Researcher: The target is a pentapeptide repeat-containing protein from the Bacteroidota/Chlorobiota group.

Its sequence: MKKKDNALTENEVFEKTSFGIKNPLRGVYEECRFLHCDLAHSDLSGIMFRNCTFENCDLSLVKLRHTGFQEVRFETCKLLGLQFCDCRPLLLEFEFEGCLLKLSVFQRLVVRNTRFTGCDLQEADFTAADLTGSVFTNCDLTRATFERTNLEKADFRSAFNYSINPETNRIRKARFSLAGIAGLLDAYDIEIE

The starting binder, a 63-residue helical miniprotein: MSNEAAQEELGLTPSFLEKNEEKIPRYFERMAEVGDYSARLREEFEILKSAFADFLERRAARR

Here is the predicted structure of the unmutated complex.
Amino acid sequence: MKKKDNALTENEVFEKTSFGIKNPLRGVYEECRFLHCDLAHSDLSGIMFRNCTFENCDLSLVKLRHTGFQEVRFETCKLLGLQFCDCRPLLLEFEFEGCLLKLSVFQRLVVRNTRFTGCDLQEADFTAADLTGSVFTNCDLTRATFERTNLEKADFRSAFNYSINPETNRIRKARFSLAGIAGLLDAYDIEIE
Amino acid sequence: MSNEAAQEELGLTPSFLEKNEEKIPRYFERMAEVGDYSARLREEFEILKSAFADFLERRAARR
């Protein structure tokens, strides 16, 4: 069993800080703000973030095994290729604004009522996730995967380039715009002009 | 016992439970609407319920 670090950091602001081997993150962060920080390639395994905000941070390729995100907001962050599916599932709650989430993985997560605003979600993977009531405002969903995904009451009215097969996803009461509705028909090999 | 170790692993300290006293019941309500979730999430959720129940009992004992 791995050693659990119980250090608690509270109400701190980290500005233009680089984290890594020489400056590792440890334990639990509560009500912390990370501004213009470089966390790329860091190992966040077992770290718990509660009521934290990451603004203009690079978290590309960080390891998220058993990482906790409890009421966390990401604003204008690089989150390329992140395996959110490895996060601790209890109390998992986050939101994203203006984030680069290309190639991110949300497989099997219960993340109901999650807000994505102005995000690049190209090639993101939502297979088997529960996204009930989630909102995708002005999000690019080009080649994002929705397979066996619970999208009940989800809002796609301003999202674009999505492809969501109604036969393999739960879309009851989900909201779509007429401009994007063709994205529900890709599997039927029809012509829409 | 082993439940205490599980609570520590999940960061469910008295301070956390106190700070989130109003939010945790709302989380319970939201999870009641989830019909199907992983065995891992189910296990952790039960640990949270136990931890929160113990927290409320201790607070009630103080009046």
């Amino acid at each position: 069993m791995k050693k659990k670090d119980n250090a608690l950091t509270e109400n701190e602001v980290f500005e233009k800080t680089s984290f890594g081997i020489k400056n590792p993150l440890r334990g639990v962060y509560e009500e912390c703000r990370f501004l213009h920080c470089d966390l790329a390639h860091s190992d966040l395994s077992g770290i718990m973030f509660r009521n934290c905000t990451f603004e203009n941070c690079d978290l590309s390729l960080v390891k998220l095994r058993h990482t906790g995100f409890q009421e966390v907001r990401f604003e204008t962050c690089k989150l390329l290729g992140l395996q959110f599916c490895d996060c601790r599932p209890l109390l998992l709650e986050f939101e994203f604004e203006g984030c680069l989430l290309k190639l991110s993985v949300f497989q099997r997560l219960v993340v109901r009522n999650t807000r994505f605003t102005g995000c690049d979600l190209q090639e993101a993977d939502f297979t088997a996730a529960d996204l009930t009531g989630s909102v995708f405002t002005n999000c690019d969903l080009t080649r994002a995967t929705f397979e066996r995904t619970n999208l009940e009451k989800a809002d796609f009215r301003s999202a674009f380039n999505y492809s969501i097969n109604p036969e393999t996803n739960r879309i009851r009461k989900a909201r779509f715009s007429l401009a994007g509705i063709a994205g529900l028909l890709d599997a039927y090999d029809i012509e829409i002009e | 016992m082993s439940n205490e170790a599980a609570q520590e692993e999940l960061g469910l300290t008295p301070s956390f439970l106190e700070k989130n006293e109003e939010k945790i019941p709302r989380y319970f309500e939201r999870m009641a609407e989830v019909g199907d979730y992983s065995a891992r999430l189910r296990e952790e959720f039960e640990i949270l319920k136990s931890a929160f129940a113990d927290f409320l009992e201790r607070r009630a004992a103080r009046r």

Where does it sit?

Modeller: Across target strands and loops, including the stretch R88, P89, L90 and L91, with R50, V110 and R112 also in reach. All structures and binding effects here are computed, not measured.

Researcher: What does the binder mutant E9->D/K19->R/K23->Q/R40->A do?

Modeller: The modelled interaction gets much weaker, with no reliable pose. Originally, binder E9 pairs with target R88, K19 with target E10 and E30, and K23 with target E71, while R40 hydrogen-bonds to target H66. Disturbed salt bridges may matter, but no change is isolated.

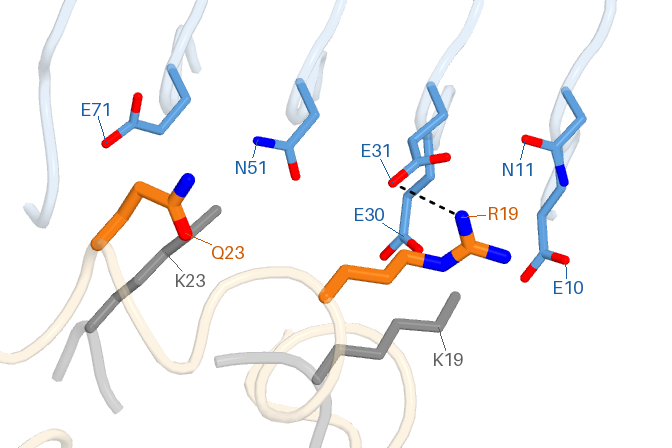
K19->R and K23->Q near target E10, E30 and E71, with old side chains gray, new ones orange and target residues blue. In every panel, a dashed line is a polar contact in that particular model; the text goes by what most predictions agree on, which may be fewer bonds.

Researcher: And F16->Q alone?

Modeller: It is expected to reduce affinity sharply, and the placement becomes uncertain. The phenylalanine on helix 2 rests against target R50 and L91. A polar amide probably cannot replace that broad nonpolar surface.

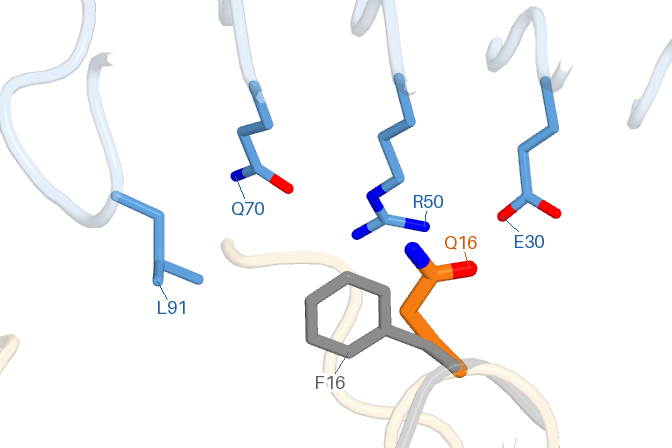
F16->Q, overlaid on the earlier pose, near target R50 and L91.

Researcher: What about L10->I/F16->M/Y27->F/L48->V?

Modeller: The modelled interaction is far weaker, without a dependable pose. Binder L10 lies against target R88, and Y27 and L48 cover target L90 and L91. Y27 also hydrogen-bonds to the target L91 backbone, which phenylalanine's ring cannot do. With F16 altered too, the cause is unresolved.

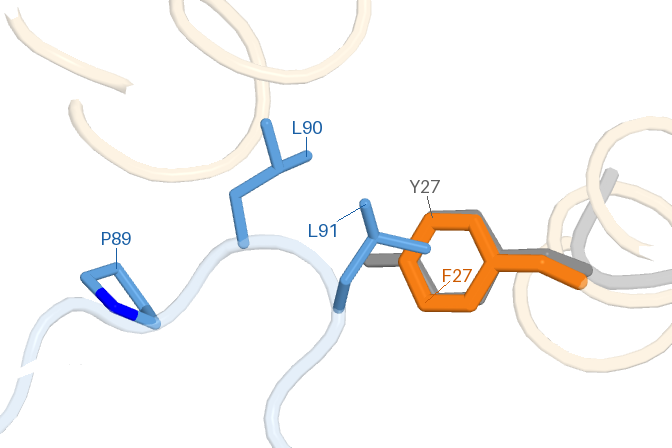
Y27->F, overlaid on the earlier pose, beside target P89, L90 and L91.

Researcher: How does N3->D/L41->A fare?

Modeller: Expect a large reduction in affinity. Binder position 3 has no lasting target contact either way. On helix 3, L41 spans target P89 and V110, whereas alanine reaches only P89, and neighbouring contacts rearrange. Lost nonpolar bulk is the likelier explanation.

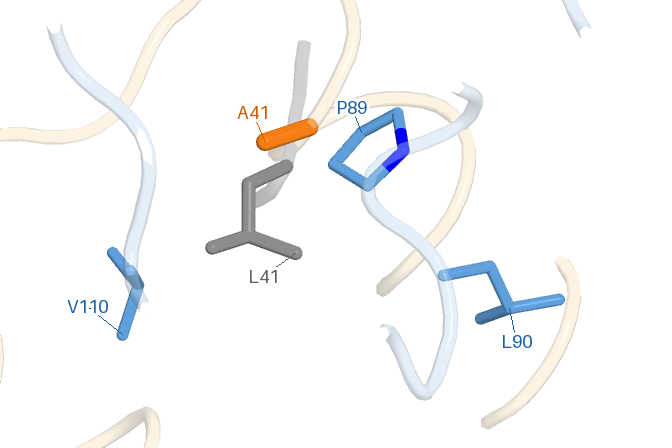
L41->A beside target P89, L90 and V110.

Researcher: And F16->E/K19->Y?

Modeller: The modelled interaction weakens greatly, leaving no trustworthy pose. The mutant removes both the ring against target R50 and L91 and the positive charge facing target E10 and E30. Either loss could be responsible.

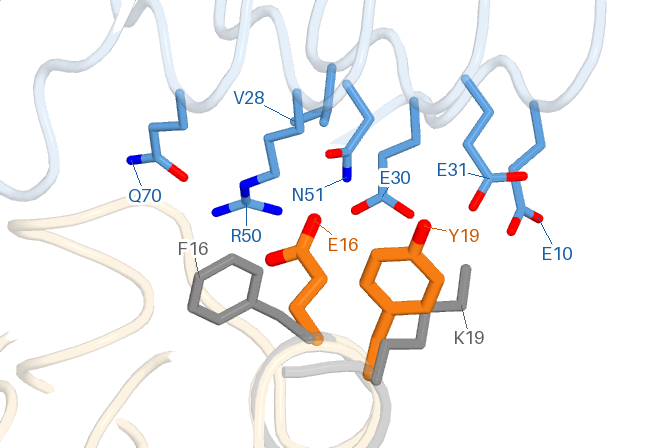
F16->E and K19->Y, overlaid on the earlier pose, near target E10, E30 and R50.

Researcher: What happens with E9->A/R40->E?

Modeller: Predicted affinity is essentially unchanged. Alanine loses the salt bridge to target R88 and the backbone hydrogen bond to target K4. Binder E40 keeps contact with target H66 and P89 while removing a positive charge near R88, so the effects may cancel.

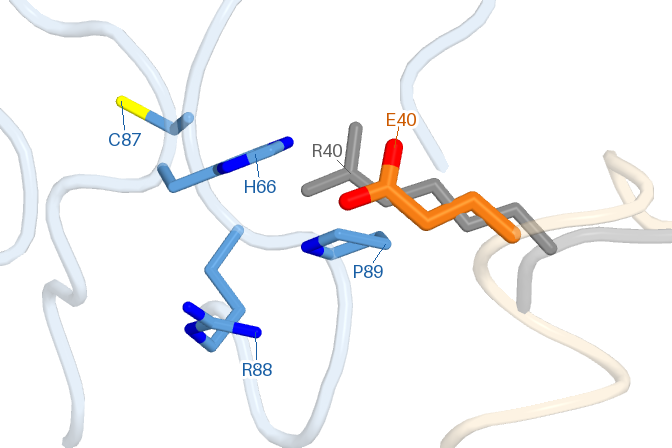
R40->E near target H66, R88 and P89.

Researcher: And R30->M?

Modeller: This is expected to enhance affinity. The arginine on helix 2 only grazes target E93, while methionine settles against target V110 and R112. An uncharged, flexible chain plausibly suits the valine and the arginine's hydrocarbon stem. Binder L41 also gains contact with target L90. This mutant becomes the incumbent, the best so far and the base for further changes.

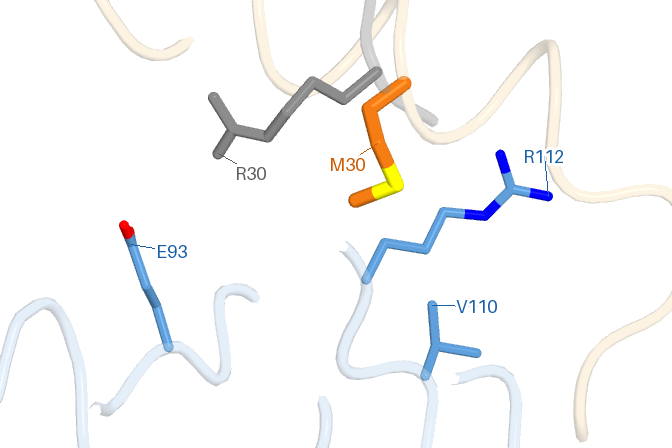
R30->M near target E93, V110 and R112.

Researcher: What does E9->D/V34->I/R40->Q/E43->R do?

Modeller: The modelled interaction holds about level, so the incumbent stays. Binder D9 engages target K4 and R88, where the incumbent's E9 only brushes R88. I34 keeps the valine's contacts with target V110 and R112. Q40 retains target P89 but loses H66, and position 43 still has no steady partner.

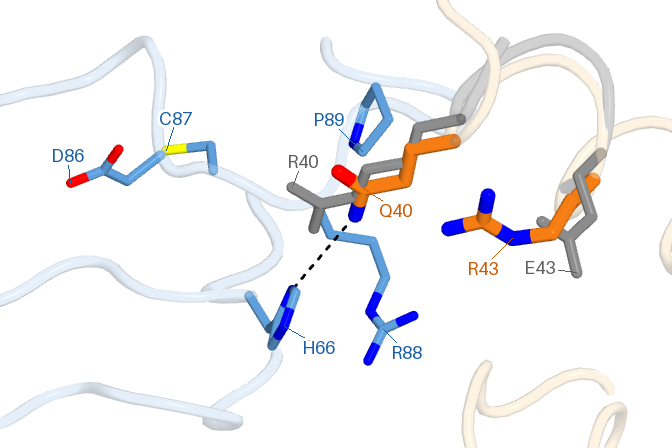
R40->Q and E43->R, with target H66, R88 and P89.

Researcher: How about L12->F/L41->I?

Modeller: Affinity is expected to fall steeply, and no convincing pose emerges. Binder L12, in a loop, skims target R50 and L90, while L41 meets target P89, L90 and V110. A larger ring or branching nearer the backbone could spoil the fit.

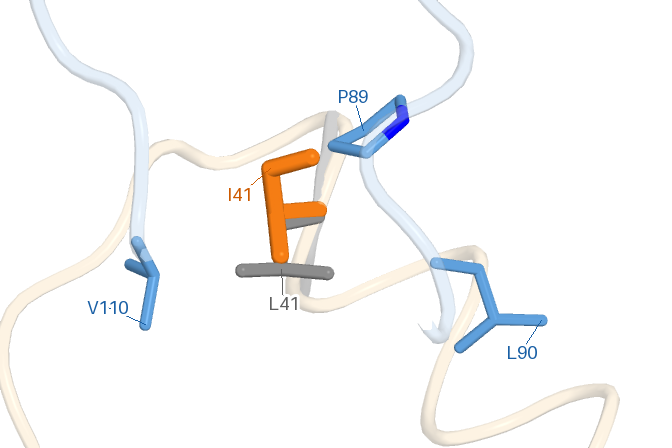
L41->I, overlaid on the earlier pose, beside target P89, L90 and V110.

Researcher: And L12->I by itself?

Modeller: The modelled interaction gets weaker. Both side chains make only glancing contact with target R50 and L90, so the contacts don't explain it. Leucine's shape may suit the binder's loop better.

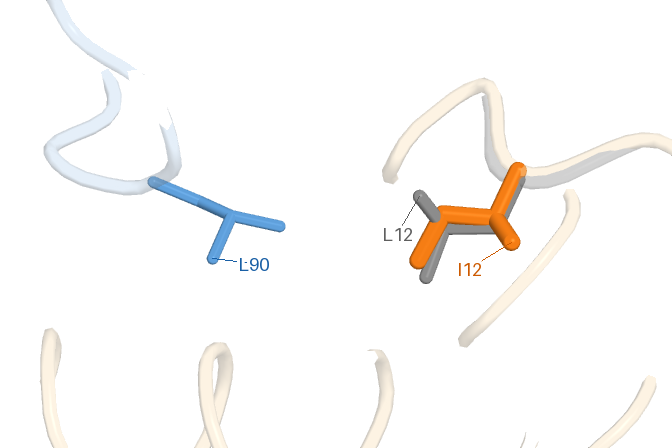
L12->I near target L90.

Researcher: What of L12->Y/E44->A?

Modeller: A large drop in affinity is predicted, with the pose in doubt. Binder E44 forms a salt bridge with target R88, lies against P89 and L90, and hydrogen-bonds to the L90 backbone. Alanine lacks that carboxylate, though replacing L12 may also contribute.

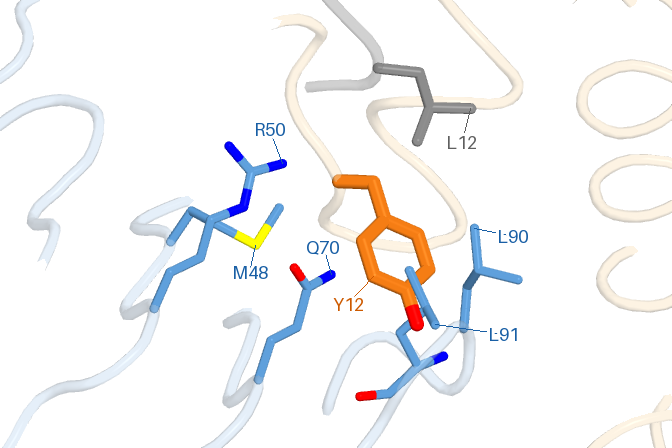
L12->Y, overlaid on the earlier pose, near target R50, L90 and L91.

Researcher: And G11->A/R40->Q?

Modeller: The modelled interaction gets stronger, and both changes join the incumbent. Binder A11 keeps glycine's backbone hydrogen bond to target R50, and binder L10 adds another. Q40 stays on target P89 but gives up H66. Alanine may steady the loop, and glutamine removes charge near target R88, but neither is tested alone.

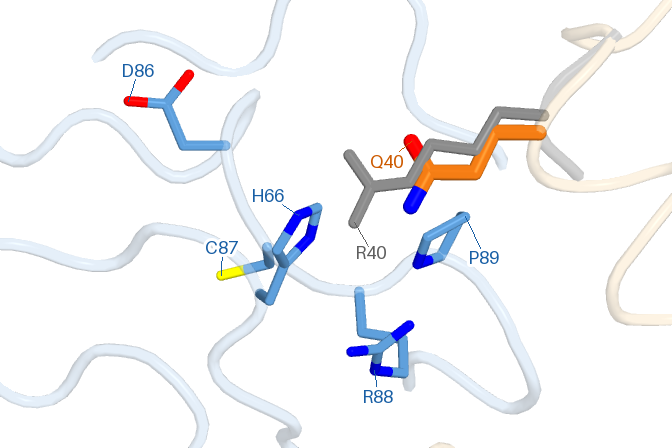
R40->Q near target H66, R88 and P89.

Researcher: How does E8->L/L48->A fare?

Modeller: It is expected to reduce affinity greatly, with no settled placement. Binder E8 has a backbone hydrogen bond to target N6, and L48 covers target L90 and L91. Uncovering those leucines is a plausible cause, though not an isolated one.

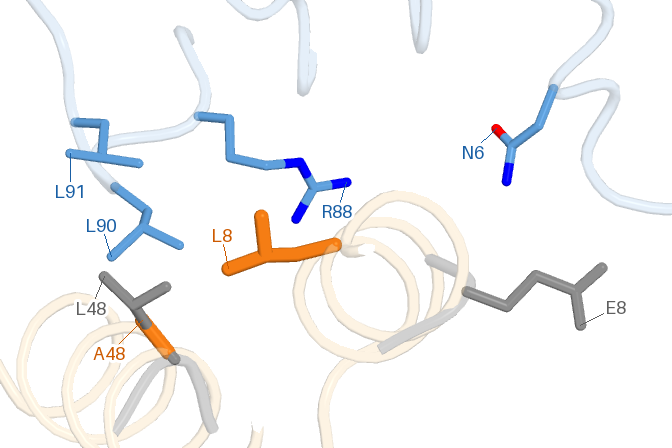
E8->L and L48->A, overlaid on the earlier pose, near target N6, L90 and L91.

Researcher: What about Q7->R/P25->L/E29->A/I47->T?

Modeller: Predicted affinity rises, making this the incumbent. None of these positions contacts the target steadily, before or after, although binder L10 now reaches target L90. The effect is presumably indirect. Removing proline could stabilise helix 2, but the changes share the credit.

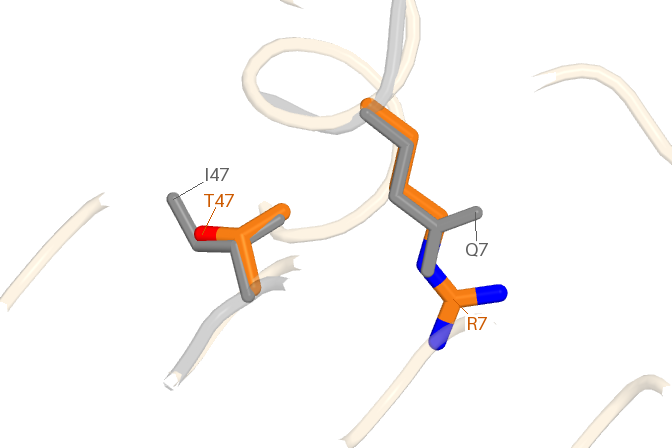
Q7->R and I47->T, with no target residue close enough to draw.

Researcher: And L10->D/A11->L/F16->L/N20->L?

Modeller: The modelled interaction becomes far weaker, and the pose is unreliable. Aspartate puts charge where binder L10 meets target R88 and L90, and the F16 ring disappears. Leucines also replace A11, beside target R50, and N20, which grazes target N51. Their effects cannot be separated.

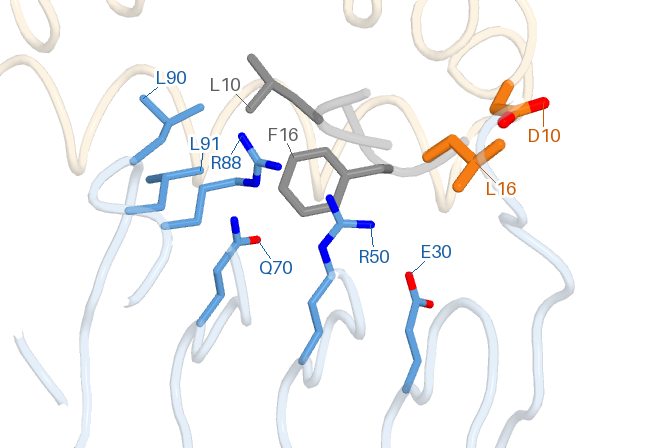
L10->D and F16->L, overlaid on the earlier pose, near target R50, R88, L90 and L91.

Researcher: What does Q40->Y/L41->Y do?

Modeller: Expect affinity to drop substantially. Binder Y40 still rests on target P89. Y41 gains target L109 and a hydrogen bond to the V110 backbone, but loses L90. Binder V34 leaves target V110, and E33 loses its backbone hydrogen bond to target R112. The rings may displace their neighbours.

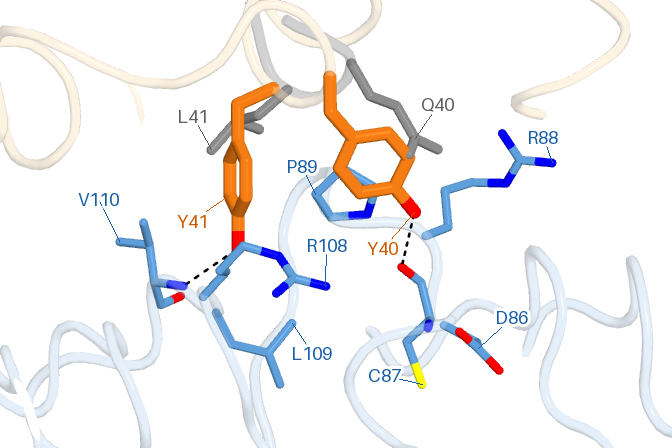
Q40->Y and L41->Y near target P89, L109 and V110.

Researcher: And S38->G?

Modeller: The modelled interaction is about the same, so the incumbent stands. Neither residue at this binder loop position keeps a target contact.

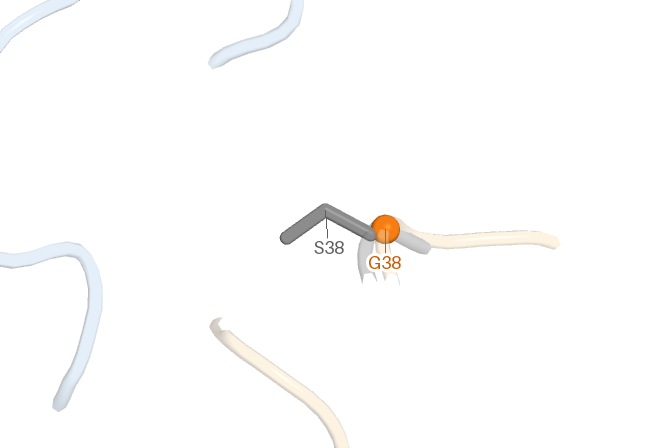
S38->G, with no target residue close enough to draw.

Researcher: Which design is best overall?

Modeller: The one carrying Q7->R/G11->A/P25->L/E29->A/R30->M/R40->Q/I47->T. Its modelled interaction is far stronger than the starting design's, with a confidently predicted interface.

Its sequence: MSNEAAREELALTPSFLEKNEEKILRYFAMMAEVGDYSAQLREEFETLKSAFADFLERRAARR

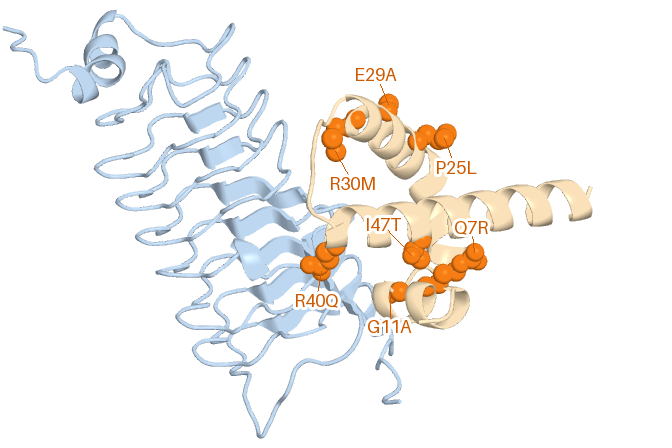
The final complex, with the target pale blue, the binder pale orange and changed side chains as orange spheres.

Researcher: What does this target want from a binder?

Modeller: The predictions favor nonpolar cover over target P89, L90 and L91, supplied by binder L10, F16, Y27, L41 and L48, with M30 and V34 on target V110 and R112. Single changes support phenylalanine at 16, methionine at 30 and leucine at 12. Evidence elsewhere comes from combinations and contacts.

Around that core, the favored design offers acidic E44 and E9 to target R88, E33 to target R112, and lysines 19 and 23 to target E10, E30 and E71. Its backbone at 10 and 11 hydrogen-bonds to target R50. Positions 9 and 40 tolerate some variation.

The predictions argue against polar replacements for F16, shrinking L41 or L48, removing E44's carboxylate, and tyrosines at 40 and 41 together, even when they bring new contacts.